# Nanobody side chains at a mixed polar and nonpolar site on a DUF3757 protein

A binder that covers a mixed surface must bury nonpolar groups without leaving charged ones stripped of water and unpaired. This site on a DUF3757 domain-containing protein from Pseudomonas poses that problem: its strands carry acidic, basic and aromatic side chains, while its loops present proline, valine and methionine.

Target sequence: MHKLLILSAFTTLAYAGGALADSCPNASDITQKPMGQGFAYTAPGGWSGDNPVADEGDIKSFKFTAVKLNTEVALCDFEGSGPMAGARLALREAKTPDQGDWKDGFCKSGSNNPQDCTFK

Starting nanobody: EVQLVESGGGQVETGGSLRLSCQASGSPGRIRVTAWFRQRPGKEREFVATIAWDGSKKTYGSSVKGRFTISRDNAKSTVYLQMNSLKPEDTAVYYCYARGRFFDSWGQGTQVTVSS

Structure prediction before any mutation:
Amino acid sequence: MHKLLILSAFTTLAYAGGALADSCPNASDITQKPMGQGFAYTAPGGWSGDNPVADEGDIKSFKFTAVKLNTEVALCDFEGSGPMAGARLALREAKTPDQGDWKDGFCKSGSNNPQDCTFK
Amino acid sequence: EVQLVESGGGQVETGGSLRLSCQASGSPGRIRVTAWFRQRPGKEREFVATIAWDGSKKTYGSSVKGRFTISRDNAKSTVYLQMNSLKPEDTAVYYCYARGRFFDSWGQGTQVTVSS
């Protein structure tokens, strides 16, 4: 009769004390406001940008495609189905690459999943 | 990335014409759409015209429709704005804008001044 608790199961995963890595917002969390011509876009976490040539319906087709990390700003790219569609959302914070296929501060996502390109 | 350089601005009398050019360099094959905007004195930047890089769509601001024509020459990586029947209200700095998969970019602007 062996009730050896799997004592290792108590190691609840205390994540190793570092801040969790960030990623770009999900495309479904983007909201828009008209701006005369085109649209302004925002997302949770302080992300914002605009597309001065966008159509109202473009947002329904947005998919995450890439992130670029510059010295003082993170830029999340979203594409849509039309030639005018798309958004580049900015967060003015210095970030460094975490996981993903990063090259020179640039990470593309083929799966459209923001978690393909994490940063901190 | 893509750099945009406007040219063709200047001073012209009311009723005259000017043609603005915007030449793209760097990685111009990535451009999907180009546009012209302007900033009139004391006003916010406003939309003038846009053209999809593949030619599938053109749109004009209501104040310029019928007088201005946007066009492109993809072999030269250049977009044009033909401005006819110019009015003093068209006096502004005109900016070229381009967007593609992984960028958007603004030119430095070119001054257009329409005198009475």

The structures and effects on binding described here are computed predictions, presumably reasonable but not measured. Numbering runs sequentially along each chain, without an antibody scheme, and residues belong to the binder unless marked as the target's.

## The CDRs against the target's strands and loops

V33N+R99L ranks far lower than the starting design, which remains the current lead. Originally, V33 in CDR1 rests against target V53 and M84, while R99 in CDR3 lies against target N51 and hydrogen-bonds to the backbone of target D50. The mutant cannot be placed reliably, and either reversal of polarity could be responsible.

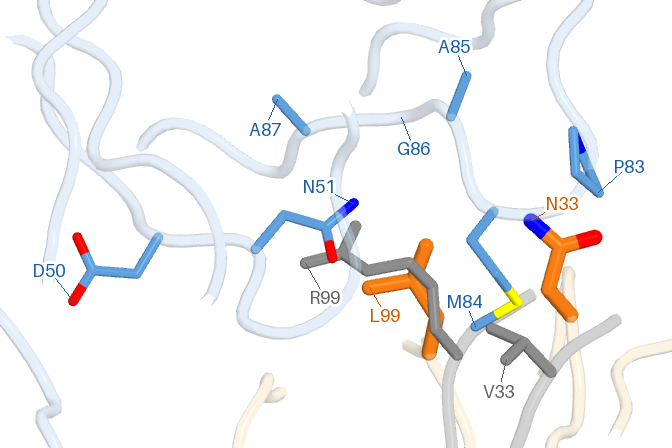
R99L and V33N near target D50, N51 and M84, with old side chains gray, new ones orange and target residues blue. Only one of the repeated predictions is pictured each time, with dashes for its possible hydrogen bonds; the text goes by what most predictions agree on, which may be fewer bonds.

R32Y+F102P is predicted to be very harmful. In the current lead, R32 in CDR1 forms a salt bridge with target E79, and F102 in CDR3 contacts target T65, A66 and F106 while its backbone hydrogen-bonds to target R88. No dependable pose emerges, plausibly because tyrosine removes the charge or because proline removes the aromatic ring and constrains the backbone.

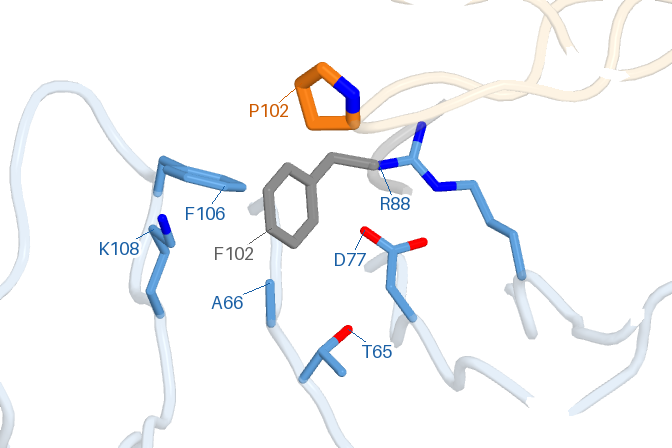
F102P among target T65, A66, R88 and F106.

G29Y+A52V ranks higher and becomes the current lead. In CDR2, A52 only grazes target P83 and M84, whereas the larger valine settles against that proline. R32 also gains contact with target P83, and R99 a hydrogen bond to target N51. Position 29 in CDR1 makes no lasting contact either way, so better nonpolar packing by valine is the likelier explanation, though it is not isolated.

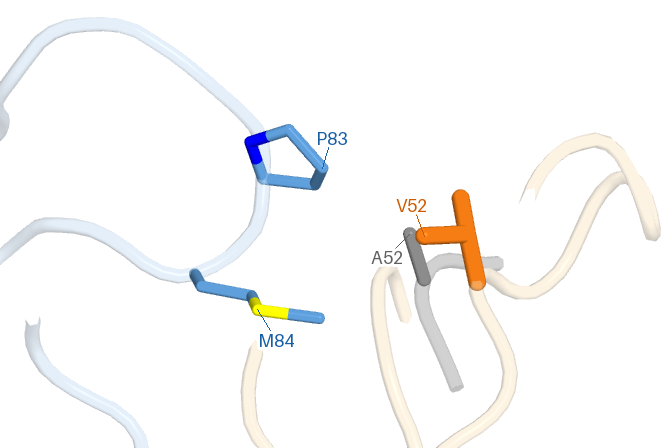
A52V beside target P83 and M84.

## CDR3 and the strand surface

Y97W+F102V ranks far below the current lead. At CDR3 position 97, tryptophan keeps tyrosine's contacts with target P52 and V53. V102 retains the backbone bond and target F106 but loses target A66, D77 and K108. The new contacts of R32 and R99 also disappear, although CDR2 gains packing against target M84. Valine may be too short, but tryptophan could share the blame.

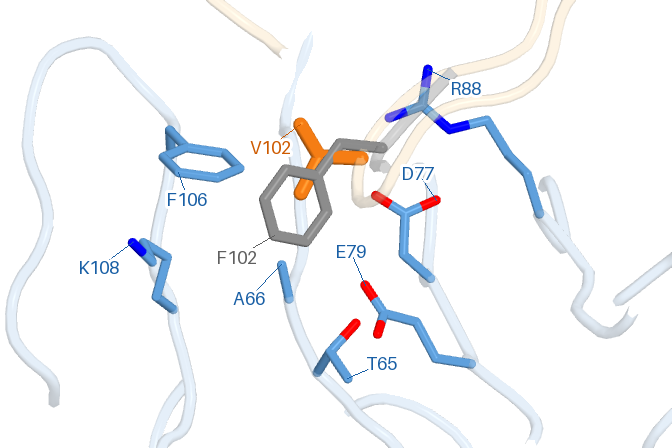
F102V with target A66, D77, F106 and K108.

T50Y+F102L is predicted to be harmful. Position 50 in CDR2 meets target M84 with either side chain. L102 preserves the backbone bond and contact with target D77 and F106, but gives up target A66 and K108, suggesting that a branched chain covers this patch less well than a ring.

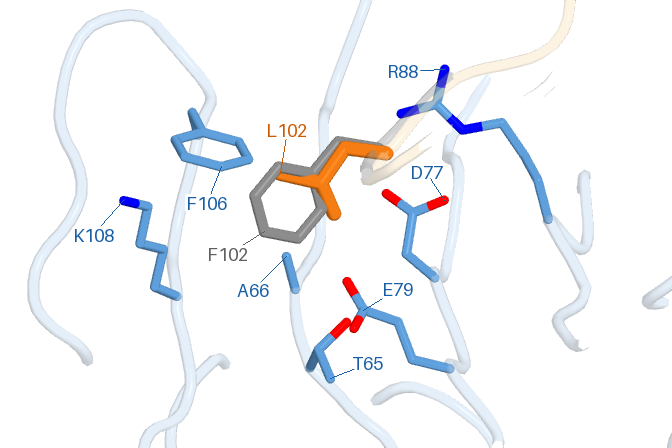
F102L against target A66, D77, F106 and K108.

With F102K+D104N, the design ranks far lower. A flexible cation replaces the ring beside target R88 and K108, and CDR3 loses an acid that lightly brushes target D50 and R88. Lost packing and charge repulsion are both plausible, but the mutant's placement is too uncertain to tell.

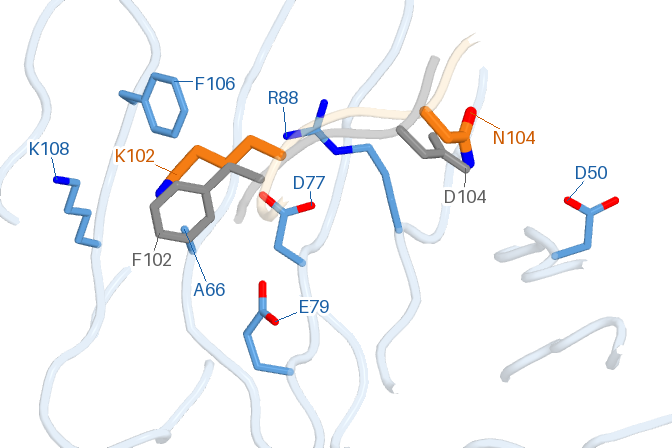
F102K and D104N near target D50, R88, F106 and K108.

R101P is predicted to be helpful and joins the current lead. The CDR3 arginine lies against target E79 and forms a salt bridge with it, whereas proline scarcely reaches it. R99 loses its hydrogen bond to target N51, while F102 regains target T65. Proline may stiffen the loop in a shape that seats the neighbouring ring, outweighing the lost polar bonds.

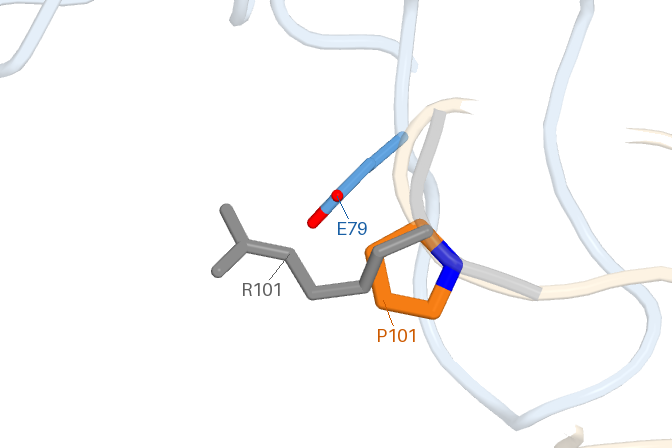
R101P beside target E79.

## CDR1 and CDR3 around target M84 and N51

V33G+P101T ranks lower than the current lead. Glycine nearly abandons valine's contact with target M84, and threonine, like proline, only skims target E79. R32 gains hydrogen bonds to the backbones of target G80 and G82, and R99 reaches target M84. These gains apparently fail to offset weaker packing at position 33 or more flexible loops.

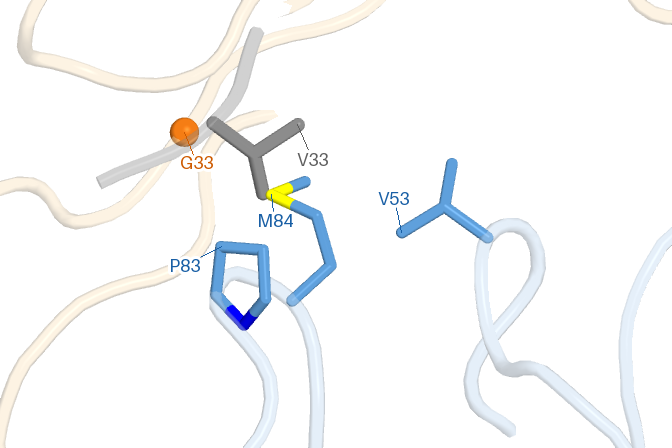
V33G near target V53, P83 and M84.

R99Y+F102M is predicted to be strongly harmful. Y99 trades arginine's packing against target N51 for glancing contacts with target N51, M84, G86 and A87. M102 keeps the backbone bond but loses target T65 and K108. Both positions seem to fit more loosely, and their effects cannot be separated.

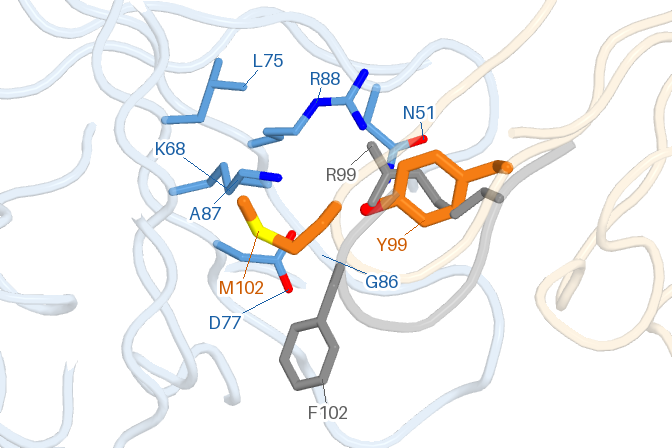
F102M and R99Y with target N51, D77, G86 and R88.

## The target's P52 and V53 loop

R32E+Y97F ranks far lower. The binder adopts a different pose, in which position 32 leaves target P83 for a faint contact with target K68, and position 97 moves from target P52 and V53 to target M84. Repulsion between the new glutamate and target E79 could contribute, as could the missing hydroxyl.

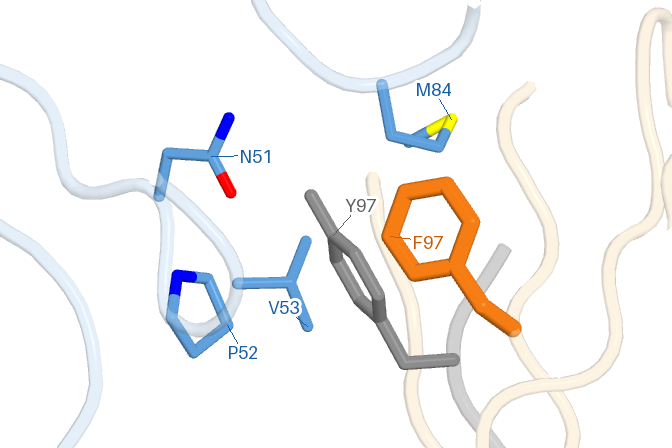
Y97F with target P52, V53 and M84.

Y97N alone is predicted to be very harmful. Tyrosine lies against target P52 and V53, but asparagine finds no stable partner. The pose shifts, framework F47 loses target Q37, and F102 loses target T65 and A66. Aromatic rings pack well against proline, and this one may help orient the whole nanobody.

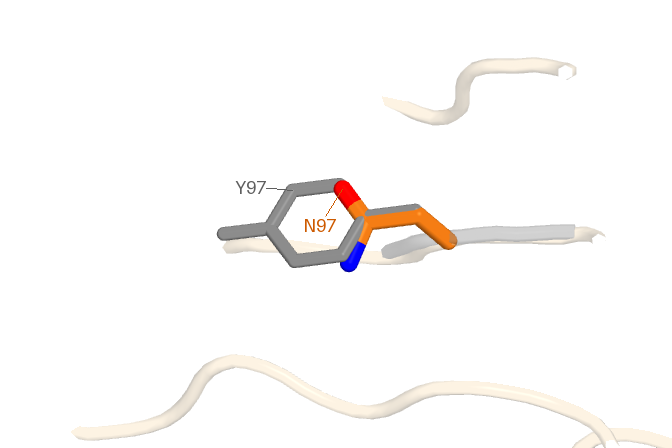
Y97N, with the old binder laid onto the new pose.

K57Y+Y97F ranks far below the current lead. Position 57 in CDR2 has no persistent contact in either design, and F97 still meets target P52 and V53. The contacts do not explain the drop, and the pairing leaves the role of the Y97 hydroxyl unresolved.

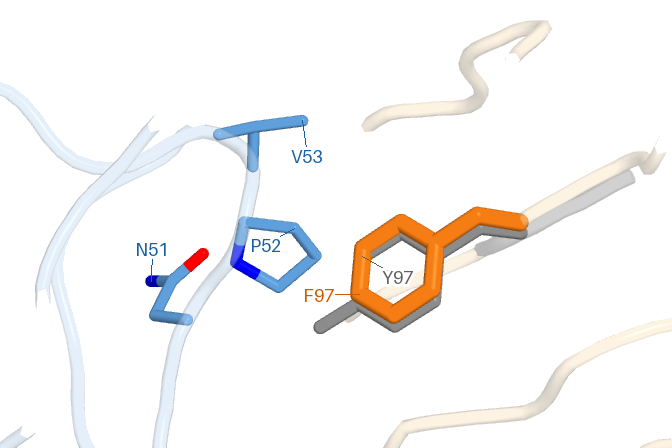
Y97F beside target N51, P52 and V53.

## Contacts across the strands and both loops

R99I+F102K is predicted to be severely harmful. It replaces both the arginine lying along target N51 and the ring spanning target T65, A66, D77, F106 and K108. No reliable pose results, perhaps because isoleucine lacks arginine's reach and lysine offers no flat face.

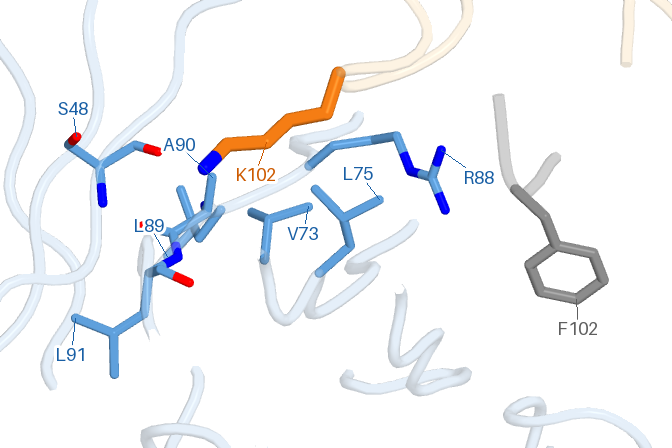
F102K, laid onto the earlier design's pose, near target L75, R88 and L89.

R32Y+R99S ranks much lower. The two arginines contact target P83 and N51, respectively, and without them the binder's position is unresolved. Their length, their charge or both may matter near the target's acidic residues.

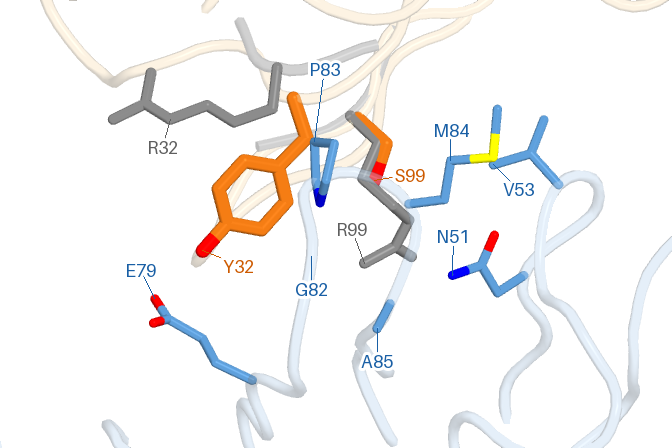
R99S and R32Y, laid onto the earlier design's pose, near target N51, E79 and P83.

The single mutation Y97G is predicted to be very harmful. Removing the side chain that covers target P52 and V53 leaves no credible pose. Together with Y97N, this suggests a need for bulk here, although glycine may also loosen the backbone.

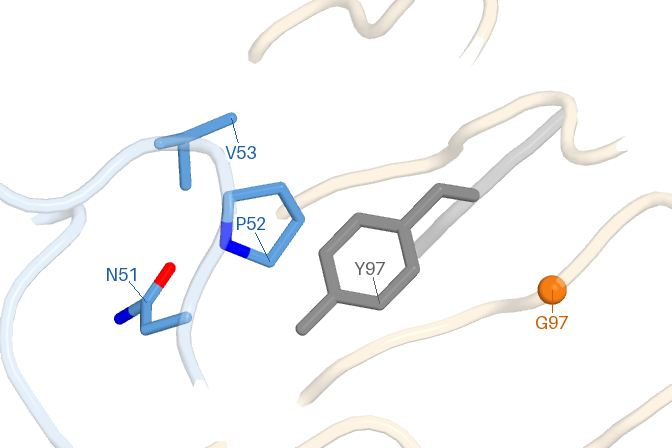
Y97G beside target N51, P52 and V53.

V33L+P101A ranks far lower. In the current lead, V33 sits against target M84 and P101 hardly meets target E79, while the mutant has no trustworthy placement. Leucine may crowd a space that suits valine, or alanine may relax the loop shape held by proline.

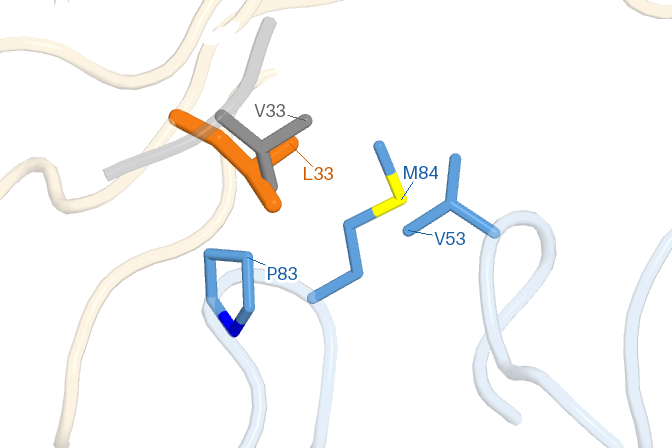
V33L near target V53, P83 and M84.

S56D+F102Y ranks higher, and both mutations pass into the current lead. Y102 keeps phenylalanine's contacts with target T65, A66, D77, F106 and K108, along with the backbone bond to target R88. Position 56 in CDR2 has no steady partner before or after. A hydroxyl may suit the patch's charged residues, but the unchanged contacts neither explain the gain nor assign it to one mutation.

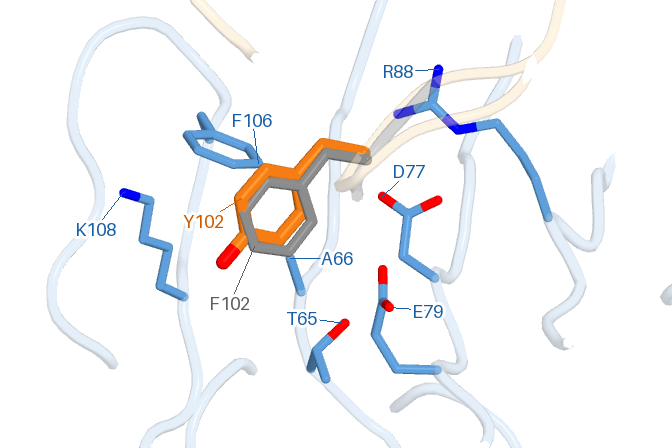
F102Y among target T65, A66, D77, F106 and K108.

A35S+Y97N is predicted to be harmful and is not kept. Position 35 in CDR1 loses its faint contact with target V53, position 97 lets go of target P52 and V53, and the binder takes a different pose. This is consistent with the ring helping to set the orientation.

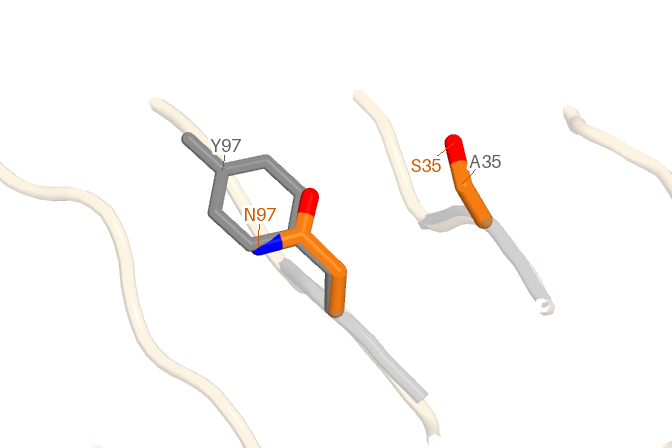
Y97N and A35S, with the old binder laid onto the new pose.

## The whole interface

The best design is G29Y+A52V+S56D+R101P+F102Y, which ranks far higher than the start and has a confidently predicted interface.

Final nanobody: EVQLVESGGGQVETGGSLRLSCQASGSPYRIRVTAWFRQRPGKEREFVATIVWDGDKKTYGSSVKGRFTISRDNAKSTVYLQMNSLKPEDTAVYYCYARGPYFDSWGQGTQVTVSS

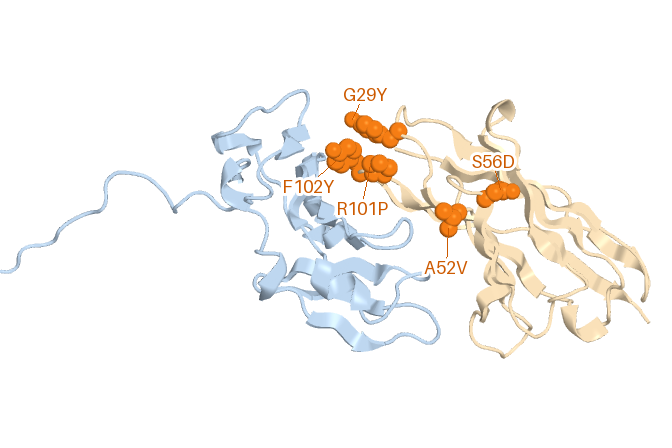
The final complex, with the target pale blue, the binder pale orange and side chains that differ from the start as orange spheres.

The predictions favor two aromatic anchors in CDR3. Y97 covers target P52 and V53 and has the most direct support, from single mutations. Tyrosine or phenylalanine at position 102 spans the patch around target F106 while its backbone bonds to target R88. Every nonaromatic replacement there ranks lower, though always alongside another mutation. At position 101, proline is preferred to a salt-bridging arginine.

Around these anchors, the favored design places compact side chains, V33, T50 and V52, against the target's P83 and M84 loop. Long, cationic R32 reaches target E79 and P83, and R99 lies along target N51. The framework adds contacts that no mutant tests: F37 and W106 meet target P52, and E1 forms a salt bridge with target R88.

The predictions argue against small side chains at position 97 and, less directly, against losing the ring at 102, replacing R32 or R99, or changing the size or polarity of V33.